User: The target is the nucleotidyltransferase domain-containing protein from Desulfobacter postgatei.

Target sequence: MAEIPNTILKSVKDYILLLNQNGLMISKAFLFGSYAKGNFSDLSDIDLSLVSSQFEGIRFNDRNRIRKYKFQVNSDIEPMPFREEDFTQEDPFVREILETGFRII

Starting nanobody, numbered sequentially along the chain: EVQLVESGGGLVQAGGSLRLSCAASGSISSALNIGWYRQAPGKQRVVVASISLLVGPNYSNSVKGRFTISRDNAKNTVYLQMNSLKPEDTAVYYCWLVDSRSREYWGQGTQVTVSS

Modelled complex:
């Protein structure tokens, strides 16, 4: 498990809170990518998987719904939305997140 | 290993109230998340309410203002107070917990049936 800087954890917390306040209940969240692996720099994206039953499963729509909120918090956040039923070990990408990611909620 | 046992389900008329309880076999104070999912017949299991360590209480739009989640760390128990119940709240309600090592645990579920 990589150690995540407190400033990054605060950004992720604030982003999830903002989504919740705007009616999107996030049930699971994981950091993945460079922050989860510990090889991040000041230029690294904050790769954040977000699971909600309120996502429709159309990537373009789900990303657009949540992307605008990052600019109120931290523009380095790269949110990746998943429906509950899509966030399973059967998807190799999700399996990597579950095995190597840092769970926020 | 954490075991979760739900109770408090039953049959109630629309407009009524129920209080669900979930007793955990171990400490819940360090859980990353703990809460309630529900599954209506023919539907997918969806989150209703949760309390996470980072974010605190949150509710789905369909229950906000009617349901209240709370916990008693001393009793290792989480509660769901359900008020102003509607027929669409009819479902099996599952207690759910994520421990500090990201392991998920589920209860066996308790049936809530709201008649009109």
């Amino acid at each position: 498990m990589a150690e995540i800087p407190n400033t990054i954890l605060k950004s992720v917390k604030d982003y999830i809170l903002l989504l919740n306040q705007n009616g999107l209940m996030i049930s699971k969240a994981f950091l993945f990518g460079s922050y989860a692996k510990g090889n991040f720099s000041d230029l690294s994206d904050i790769d954040l998987s977000l699971v909600s039953s309120q996502f429709e499963g159309i990537r373009f729509n789900d990303r657009n719904r949540i992307r605008k909120y990052k600019f109120q918090v931290n523009s380095d956040i790269e949110p990746m939305p998943f429906r509950e039923e899509d966030f399973t070990q059967e998807d190799p990408f999700v399996r990597e997140i579950l095995e190597t990611g840092f769970r926020i909620i | 290993e954490v075991q979760l046992v739900e109770s408090g389900g039953g049959l109630v008329q629309a407009g009524g109230s129920l209080r669900l309880s979930c007793a955990a076999s171990g400490s819940i104070s360090s859980a990353l998340n703990i809460g309630w999912y529900r599954q209506a017949p023919g539907k997918q299991r969806v989150v209703v309410a949760s309390i996470s360590l980072l974010v605190g209480p949150n509710y789905s739009n369909s229950v906000k203002g009617r349901f209240t989640i709370s916990r008693d760390n001393a009793k290792n128990t989480v509660y769901l107070q359900m008020n102003s119940l509607k027929p669409e709240d009819t479902a099996v309600y599952y207690c759910w917990l994520v421990d500090s090592r990201s392991r998920e645990y589920w209860g066996q579920g308790t049936q809530v049936t709201v008649s009109s």

All structures and effects on binding here are computed predictions, not measurements.

The first step makes two swaps in the binder's CDR2, L54F and P57I. What happens?

Advisor: The pair is predicted to be helpful, and this design becomes the current lead. Leu54 rests against target Lys13, whereas Phe54 lies against target Phe102 and Ile104, nonpolar partners that suit an aromatic ring. Pro57 has no stable contact, and Ile57 only grazes target Leu17.

Elsewhere, binder Ser52 gains a hydrogen bond to the backbone of target Ile104, and binder Asn33 and Val55 now meet target Ile105. Asn33 loses its hydrogen bond to the backbone of target Ser27, and binder Tyr37 leaves target Glu84. The ring may explain the gain, but the two swaps are not separated here.

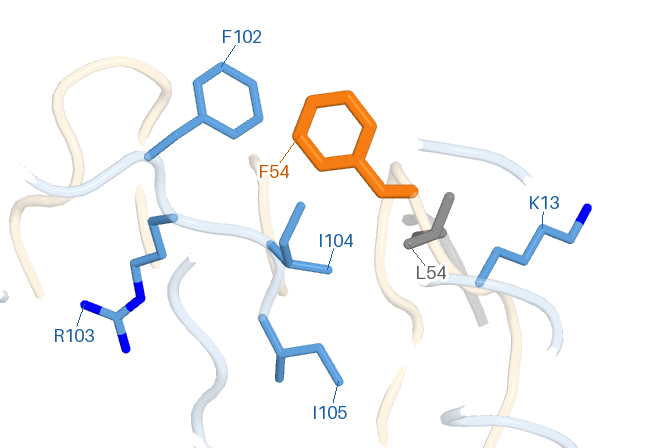
L54F, with the old side chain gray, the new one orange, and target Lys13 and Phe102 through Ile105 blue. In every panel, a dashed line is a polar contact in that particular model; the discussion ignores those that don't recur across predictions.

User: What does N33I do in CDR1?

Advisor: It is predicted to be very harmful. Asn33 sits against target Ile105, which might seem a good partner for isoleucine, yet the variant has no reliable binding pose. The branched shape may fit poorly, or the polar amide may matter.

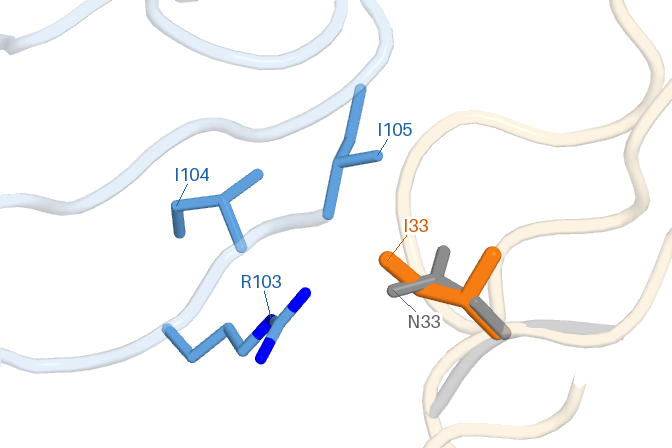
N33I overlaid on the lead's pose, near target Arg103, Ile104 and Ile105.

User: And N33M?

Advisor: This swap is also predicted to be very harmful. With methionine replacing the asparagine beside target Ile105, the binder cannot be placed with confidence. Methionine is flexible and unbranched, so asparagine's smaller size or polarity is a likelier explanation for both results than branching.

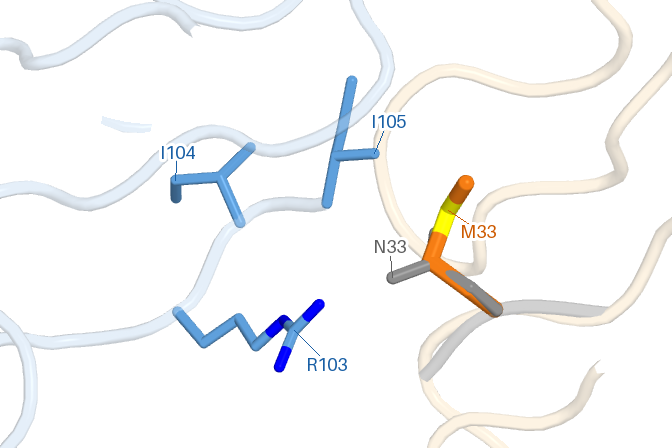
N33M overlaid on the lead's pose, near target Arg103, Ile104 and Ile105.

User: How does I57H fare in CDR2?

Advisor: It is predicted to be harmful, so Ile57 stays. Isoleucine brushes target Leu17, while the more polar histidine finds no lasting partner. Such a faint contact does not fully explain the drop.

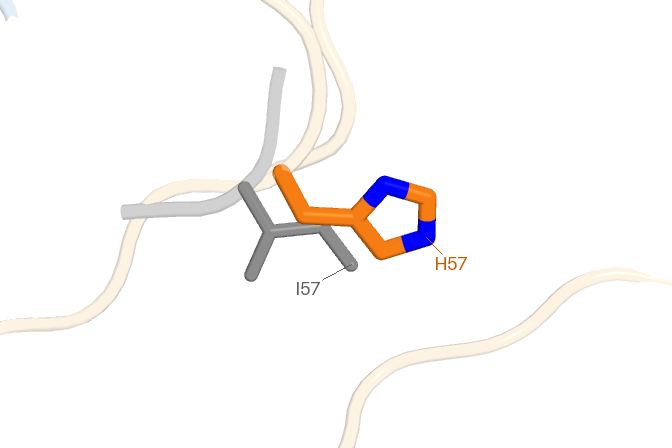
I57H, with no target residue close enough to be drawn.

User: What about Y59F in CDR2 together with S102W in CDR3?

Advisor: Together they are predicted to be very harmful. In the current lead, Tyr59 hydrogen-bonds through its backbone to target Asn20, and Ser102 both touches and hydrogen-bonds to target Arg103. Each swap removes a hydroxyl, and tryptophan adds considerable bulk. No dependable pose emerges, and this step alone cannot assign the blame.

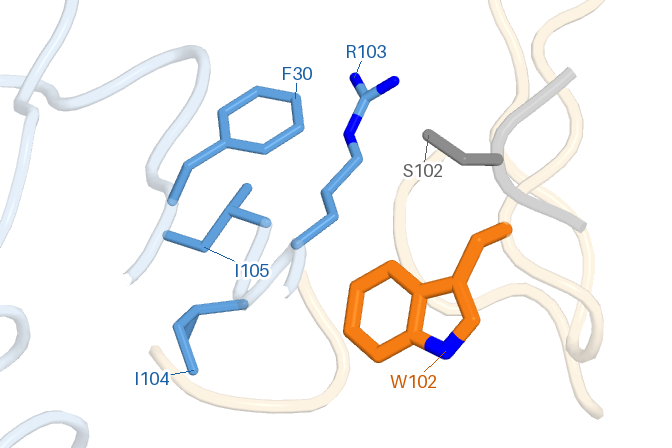
S102W from the paired swap, with target Phe30, Arg103, Ile104 and Ile105.

User: What follows from S102P?

Advisor: Proline is predicted to be harmful here. It still lies against target Arg103, but serine's hydrogen bond is gone, which plausibly accounts for the cost.

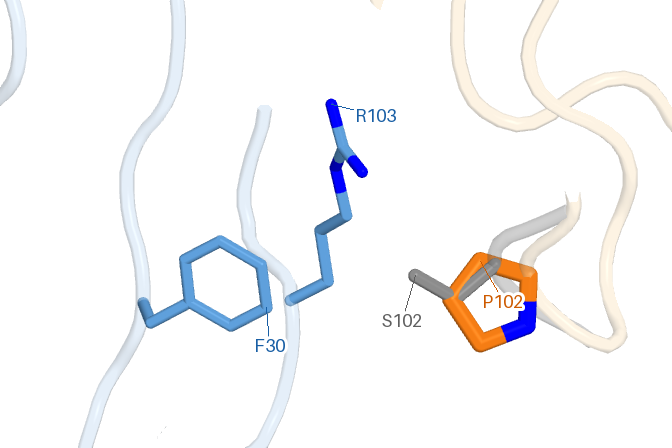
S102P beside target Phe30 and Arg103.

User: And S102W by itself?

Advisor: Alone, it is predicted to be very harmful. Serine fits against target Arg103, whereas tryptophan leaves the binder without a convincing placement, perhaps through crowding. This swap is enough to do the damage seen in the earlier pair, though the effect of Y59F remains unknown.

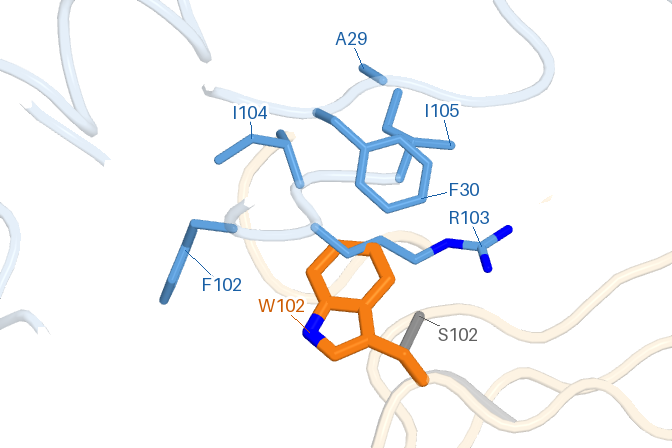
S102W overlaid on the lead's pose, near target Ala29, Phe30 and Phe102 through Ile105.

User: Back in CDR2, what does F54P do?

Advisor: It is predicted to be very harmful. The ring that covers target Phe102 and Ile104 is removed, and the pose becomes uncertain. Proline offers much less nonpolar surface and may also distort the loop.

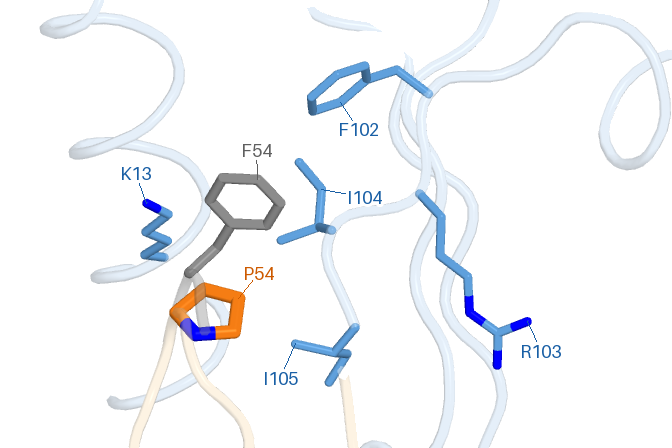
F54P with target Lys13 and Phe102 through Ile105.

User: How about Y59T?

Advisor: That swap is predicted to be harmful. Thr59 keeps the backbone hydrogen bond to target Asn20. Binder Asn58 even gains a hydrogen bond to that residue, and binder Val55 reaches target Lys13. The contacts do not explain the loss, although the tyrosine ring might support the nanobody's own structure.

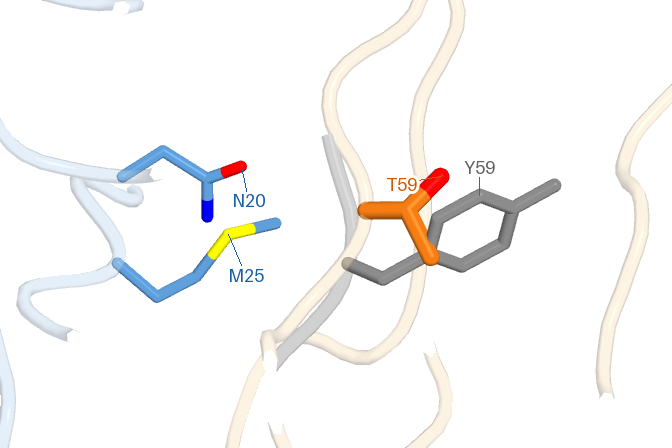
Y59T near target Asn20 and Met25.

User: What if I57V and S102V are combined?

Advisor: The combination is predicted to be very harmful. Val57 shortens a side chain that only skims target Leu17, and Val102 lacks the hydroxyl that serine offers target Arg103. With no trustworthy pose and neither swap made alone, their shares are unclear.

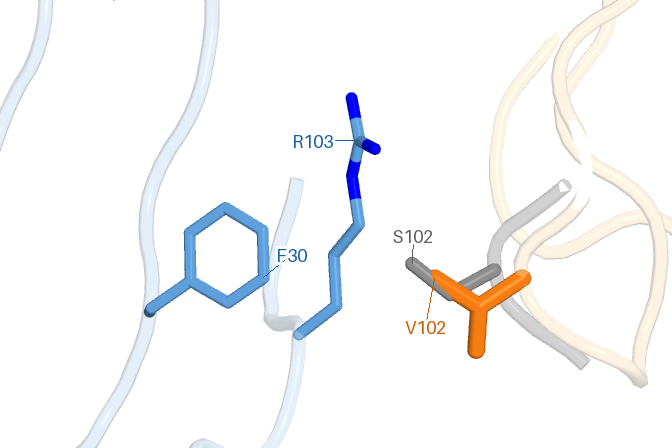
S102V from the paired swap, beside target Phe30 and Arg103.

User: And L32W in CDR1 with S102E?

Advisor: These are predicted to be very harmful as a pair. Leu32 and Ser102 both lean on target Arg103. In principle tryptophan can stack on arginine and glutamate can pair with its charge, but no credible complex results. Both replacements are larger, so crowding by either is possible.

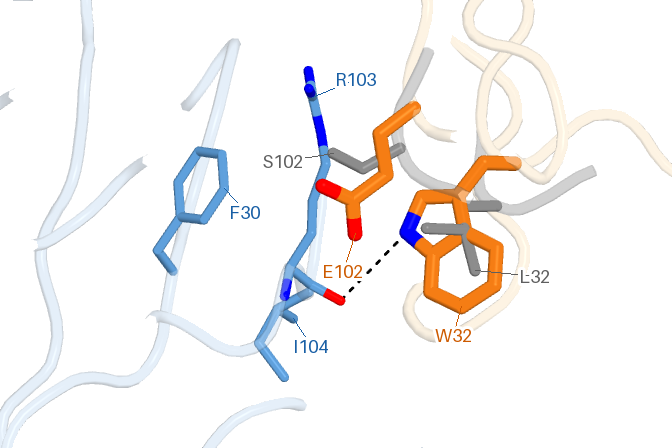
S102E and L32W with target Phe30, Arg103 and Ile104.

User: What does S50W do in CDR2?

Advisor: It is predicted to be very harmful. Ser50 makes only glancing contact with target Met25, and with tryptophan the binder has no well-defined position. The space there is probably too small for an indole ring.

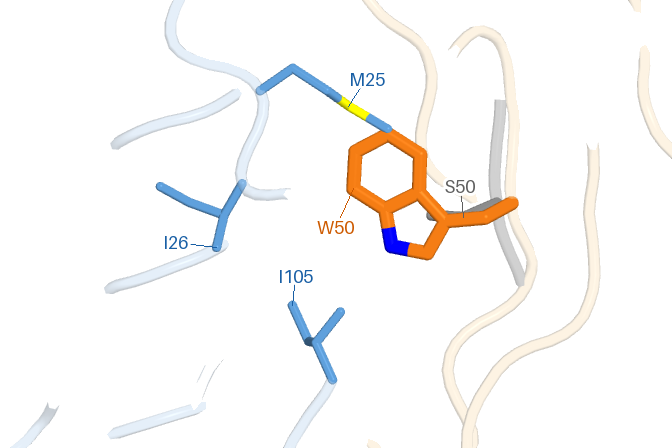
S50W overlaid on the lead's pose, near target Met25, Ile26 and Ile105.

User: How does F54Q compare with the current lead?

Advisor: Glutamine is predicted to be harmful. It keeps contact with target Ile104 but loses target Phe102. Binder Asn33 also leaves target Ile105, while binder Val46 picks up target Ser53. Taken with the proline result, this suggests that the patch favors a broad nonpolar ring at binder position 54.

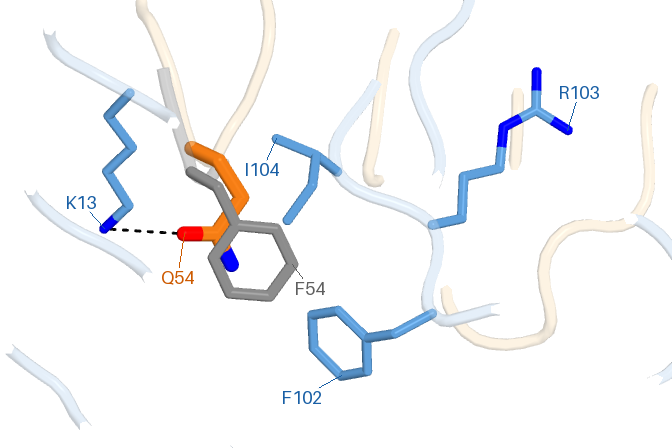
F54Q with target Lys13, Phe102, Arg103 and Ile104.

User: What about E104D in the binder's CDR3?

Advisor: It is predicted to be helpful and joins L54F and P57I in the current lead. Glu104 forms salt bridges with target Lys28 and Arg103 and lies along the arginine. The shorter Asp104 keeps only the salt bridge to Arg103. Meanwhile, binder Ser102 gains a backbone hydrogen bond to that arginine, and binder Leu32 largely slips off it. A shorter acid may let the loop settle better around Arg103 while preserving the charge pairing.

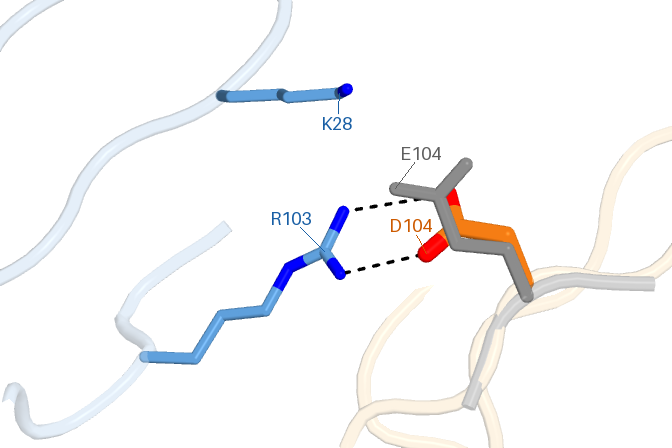
E104D with target Lys28 and Arg103.

User: On that design, what does S52H do in CDR2?

Advisor: It is predicted to be very harmful. Ser52 hydrogen-bonds to the backbone of target Ile104, and the histidine variant cannot be reliably positioned. Reaching a backbone takes a close approach, which the bulkier ring probably obstructs.

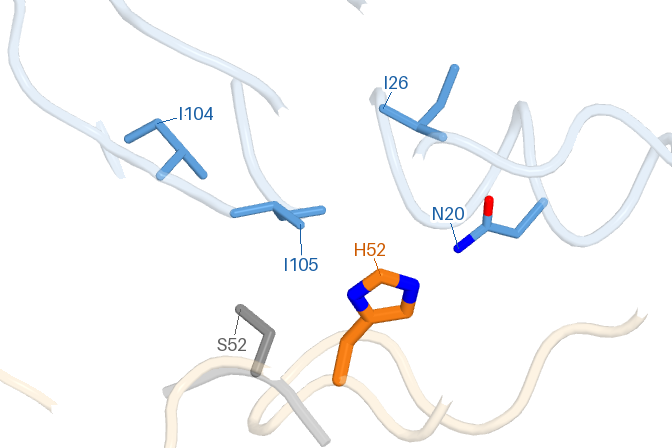
S52H with target Asn20, Ile26, Ile104 and Ile105.

User: What does S102W do now that binder Asp104 is present?

Advisor: Again it is predicted to be very harmful. Ser102 now engages target Arg103 through both its backbone and its side chain, and tryptophan still yields no clear pose. The shorter acid nearby apparently does not make room for it.

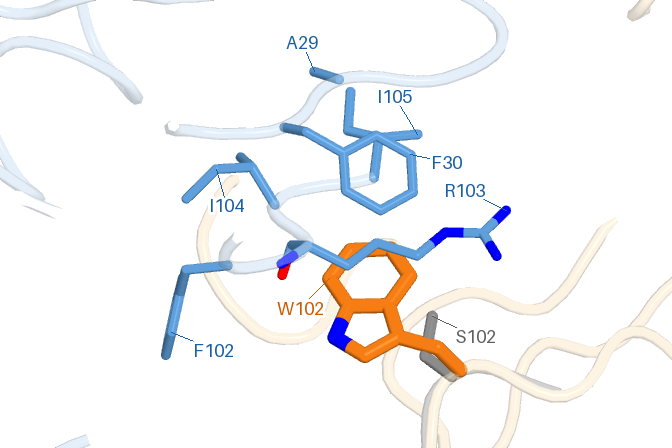
S102W overlaid on the updated lead's pose, near target Ala29, Phe30 and Phe102 through Ile105.

User: And S102T?

Advisor: Threonine, too, is predicted to be very harmful. It stays against target Arg103 and keeps the backbone hydrogen bond, but loses the side-chain one despite having a hydroxyl. Its extra methyl may turn that hydroxyl away. Proline also loses a hydrogen bond and costs less on the earlier lead, so the contacts do not explain the size of this drop.

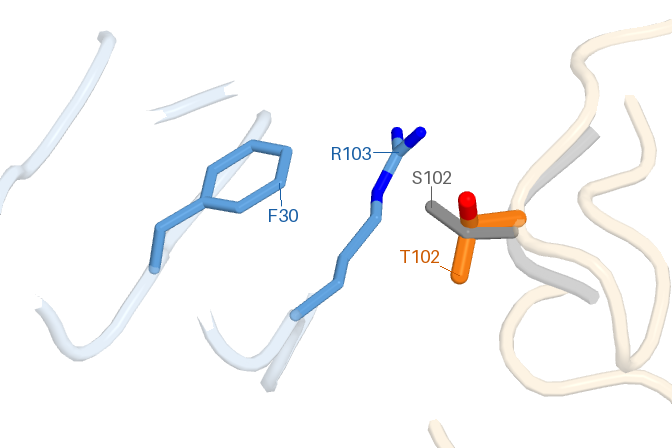
S102T beside target Phe30 and Arg103.

User: How do L32F and S50T fare together?

Advisor: They are predicted to be very harmful. Leu32 and Ser50 only just reach target Arg103 and Met25, respectively. Phe32 presses against target Arg103 and Ile104, and Thr50 against target Met25, but binder Ser102 loses its packing against the arginine. That disturbance may outweigh the added contact, though neither swap can be singled out.

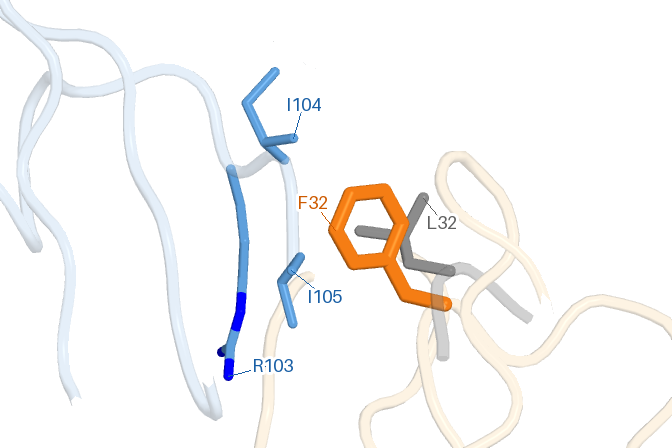
L32F from the paired swap, with target Arg103, Ile104 and Ile105.

User: What does N58L do in CDR2?

Advisor: It is predicted to be helpful and is kept in the current lead. Asn58 lies against target Asn20 and Met25. Leu58 holds on to both and also reaches target Ile16. Leucine is similar in size but nonpolar, which probably makes it a better match for the isoleucine and methionine.

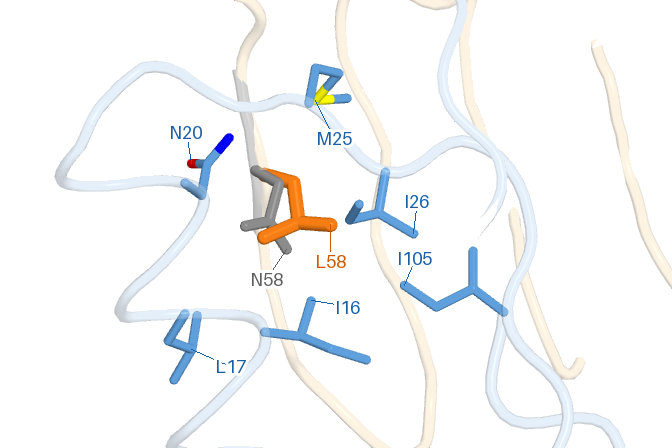
N58L with target Ile16, Leu17, Asn20, Met25, Ile26 and Ile105.

User: Which design is best overall?

Advisor: The one carrying L54F, P57I, N58L and E104D. It is predicted to be far better than the start, and its interface is modelled with confidence.

Its sequence is: EVQLVESGGGLVQAGGSLRLSCAASGSISSALNIGWYRQAPGKQRVVVASISLFVGILYSNSVKGRFTISRDNAKNTVYLQMNSLKPEDTAVYYCWLVDSRSRDYWGQGTQVTVSS

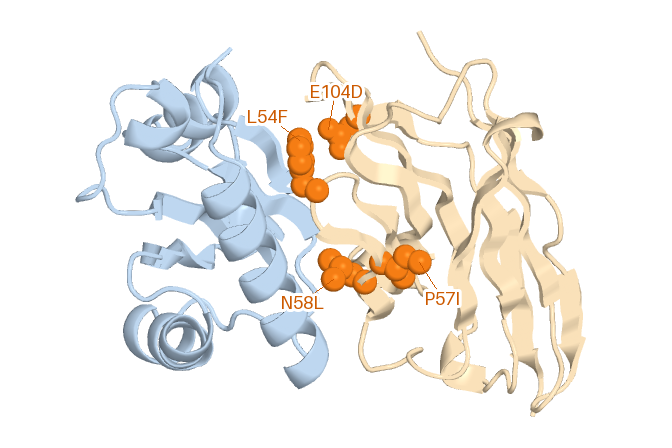
The whole final complex, with the target pale blue, the binder pale orange and the side chains that differ from the start as orange spheres.

User: What does this target want from a binder?

Advisor: The predictions favor nonpolar CDR2 side chains over the target's hydrophobic surface. Binder Phe54 covers target Leu9, Phe102 and Ile104; binder Val55 meets target Ile16, Leu17 and Ile105; and binder Leu58 meets target Ile16, Asn20 and Met25. The binder's framework extends this patch, with Val47 and Ser60 on target Met25 and Lys64 bonding to the backbone of target Asn20.

They also favor compact polar residues along the target strand from Arg103 to Ile105. Binder Ser52 bonds to its backbone and binder Asn33 sits against Ile105. Arg103 is held by the binder's CDR3, through hydrogen bonds from Ser102, a salt bridge from the short acid Asp104, and packing from Val98.

On the binder, the predictions disfavor bulky rings at positions 50 and 52, larger nonpolar residues at 33, histidine at 57, and loss of the aromatic ring at 54 or 59. Every variant that replaces Ser102 fares worse, even with threonine, so they favor leaving that serine in place.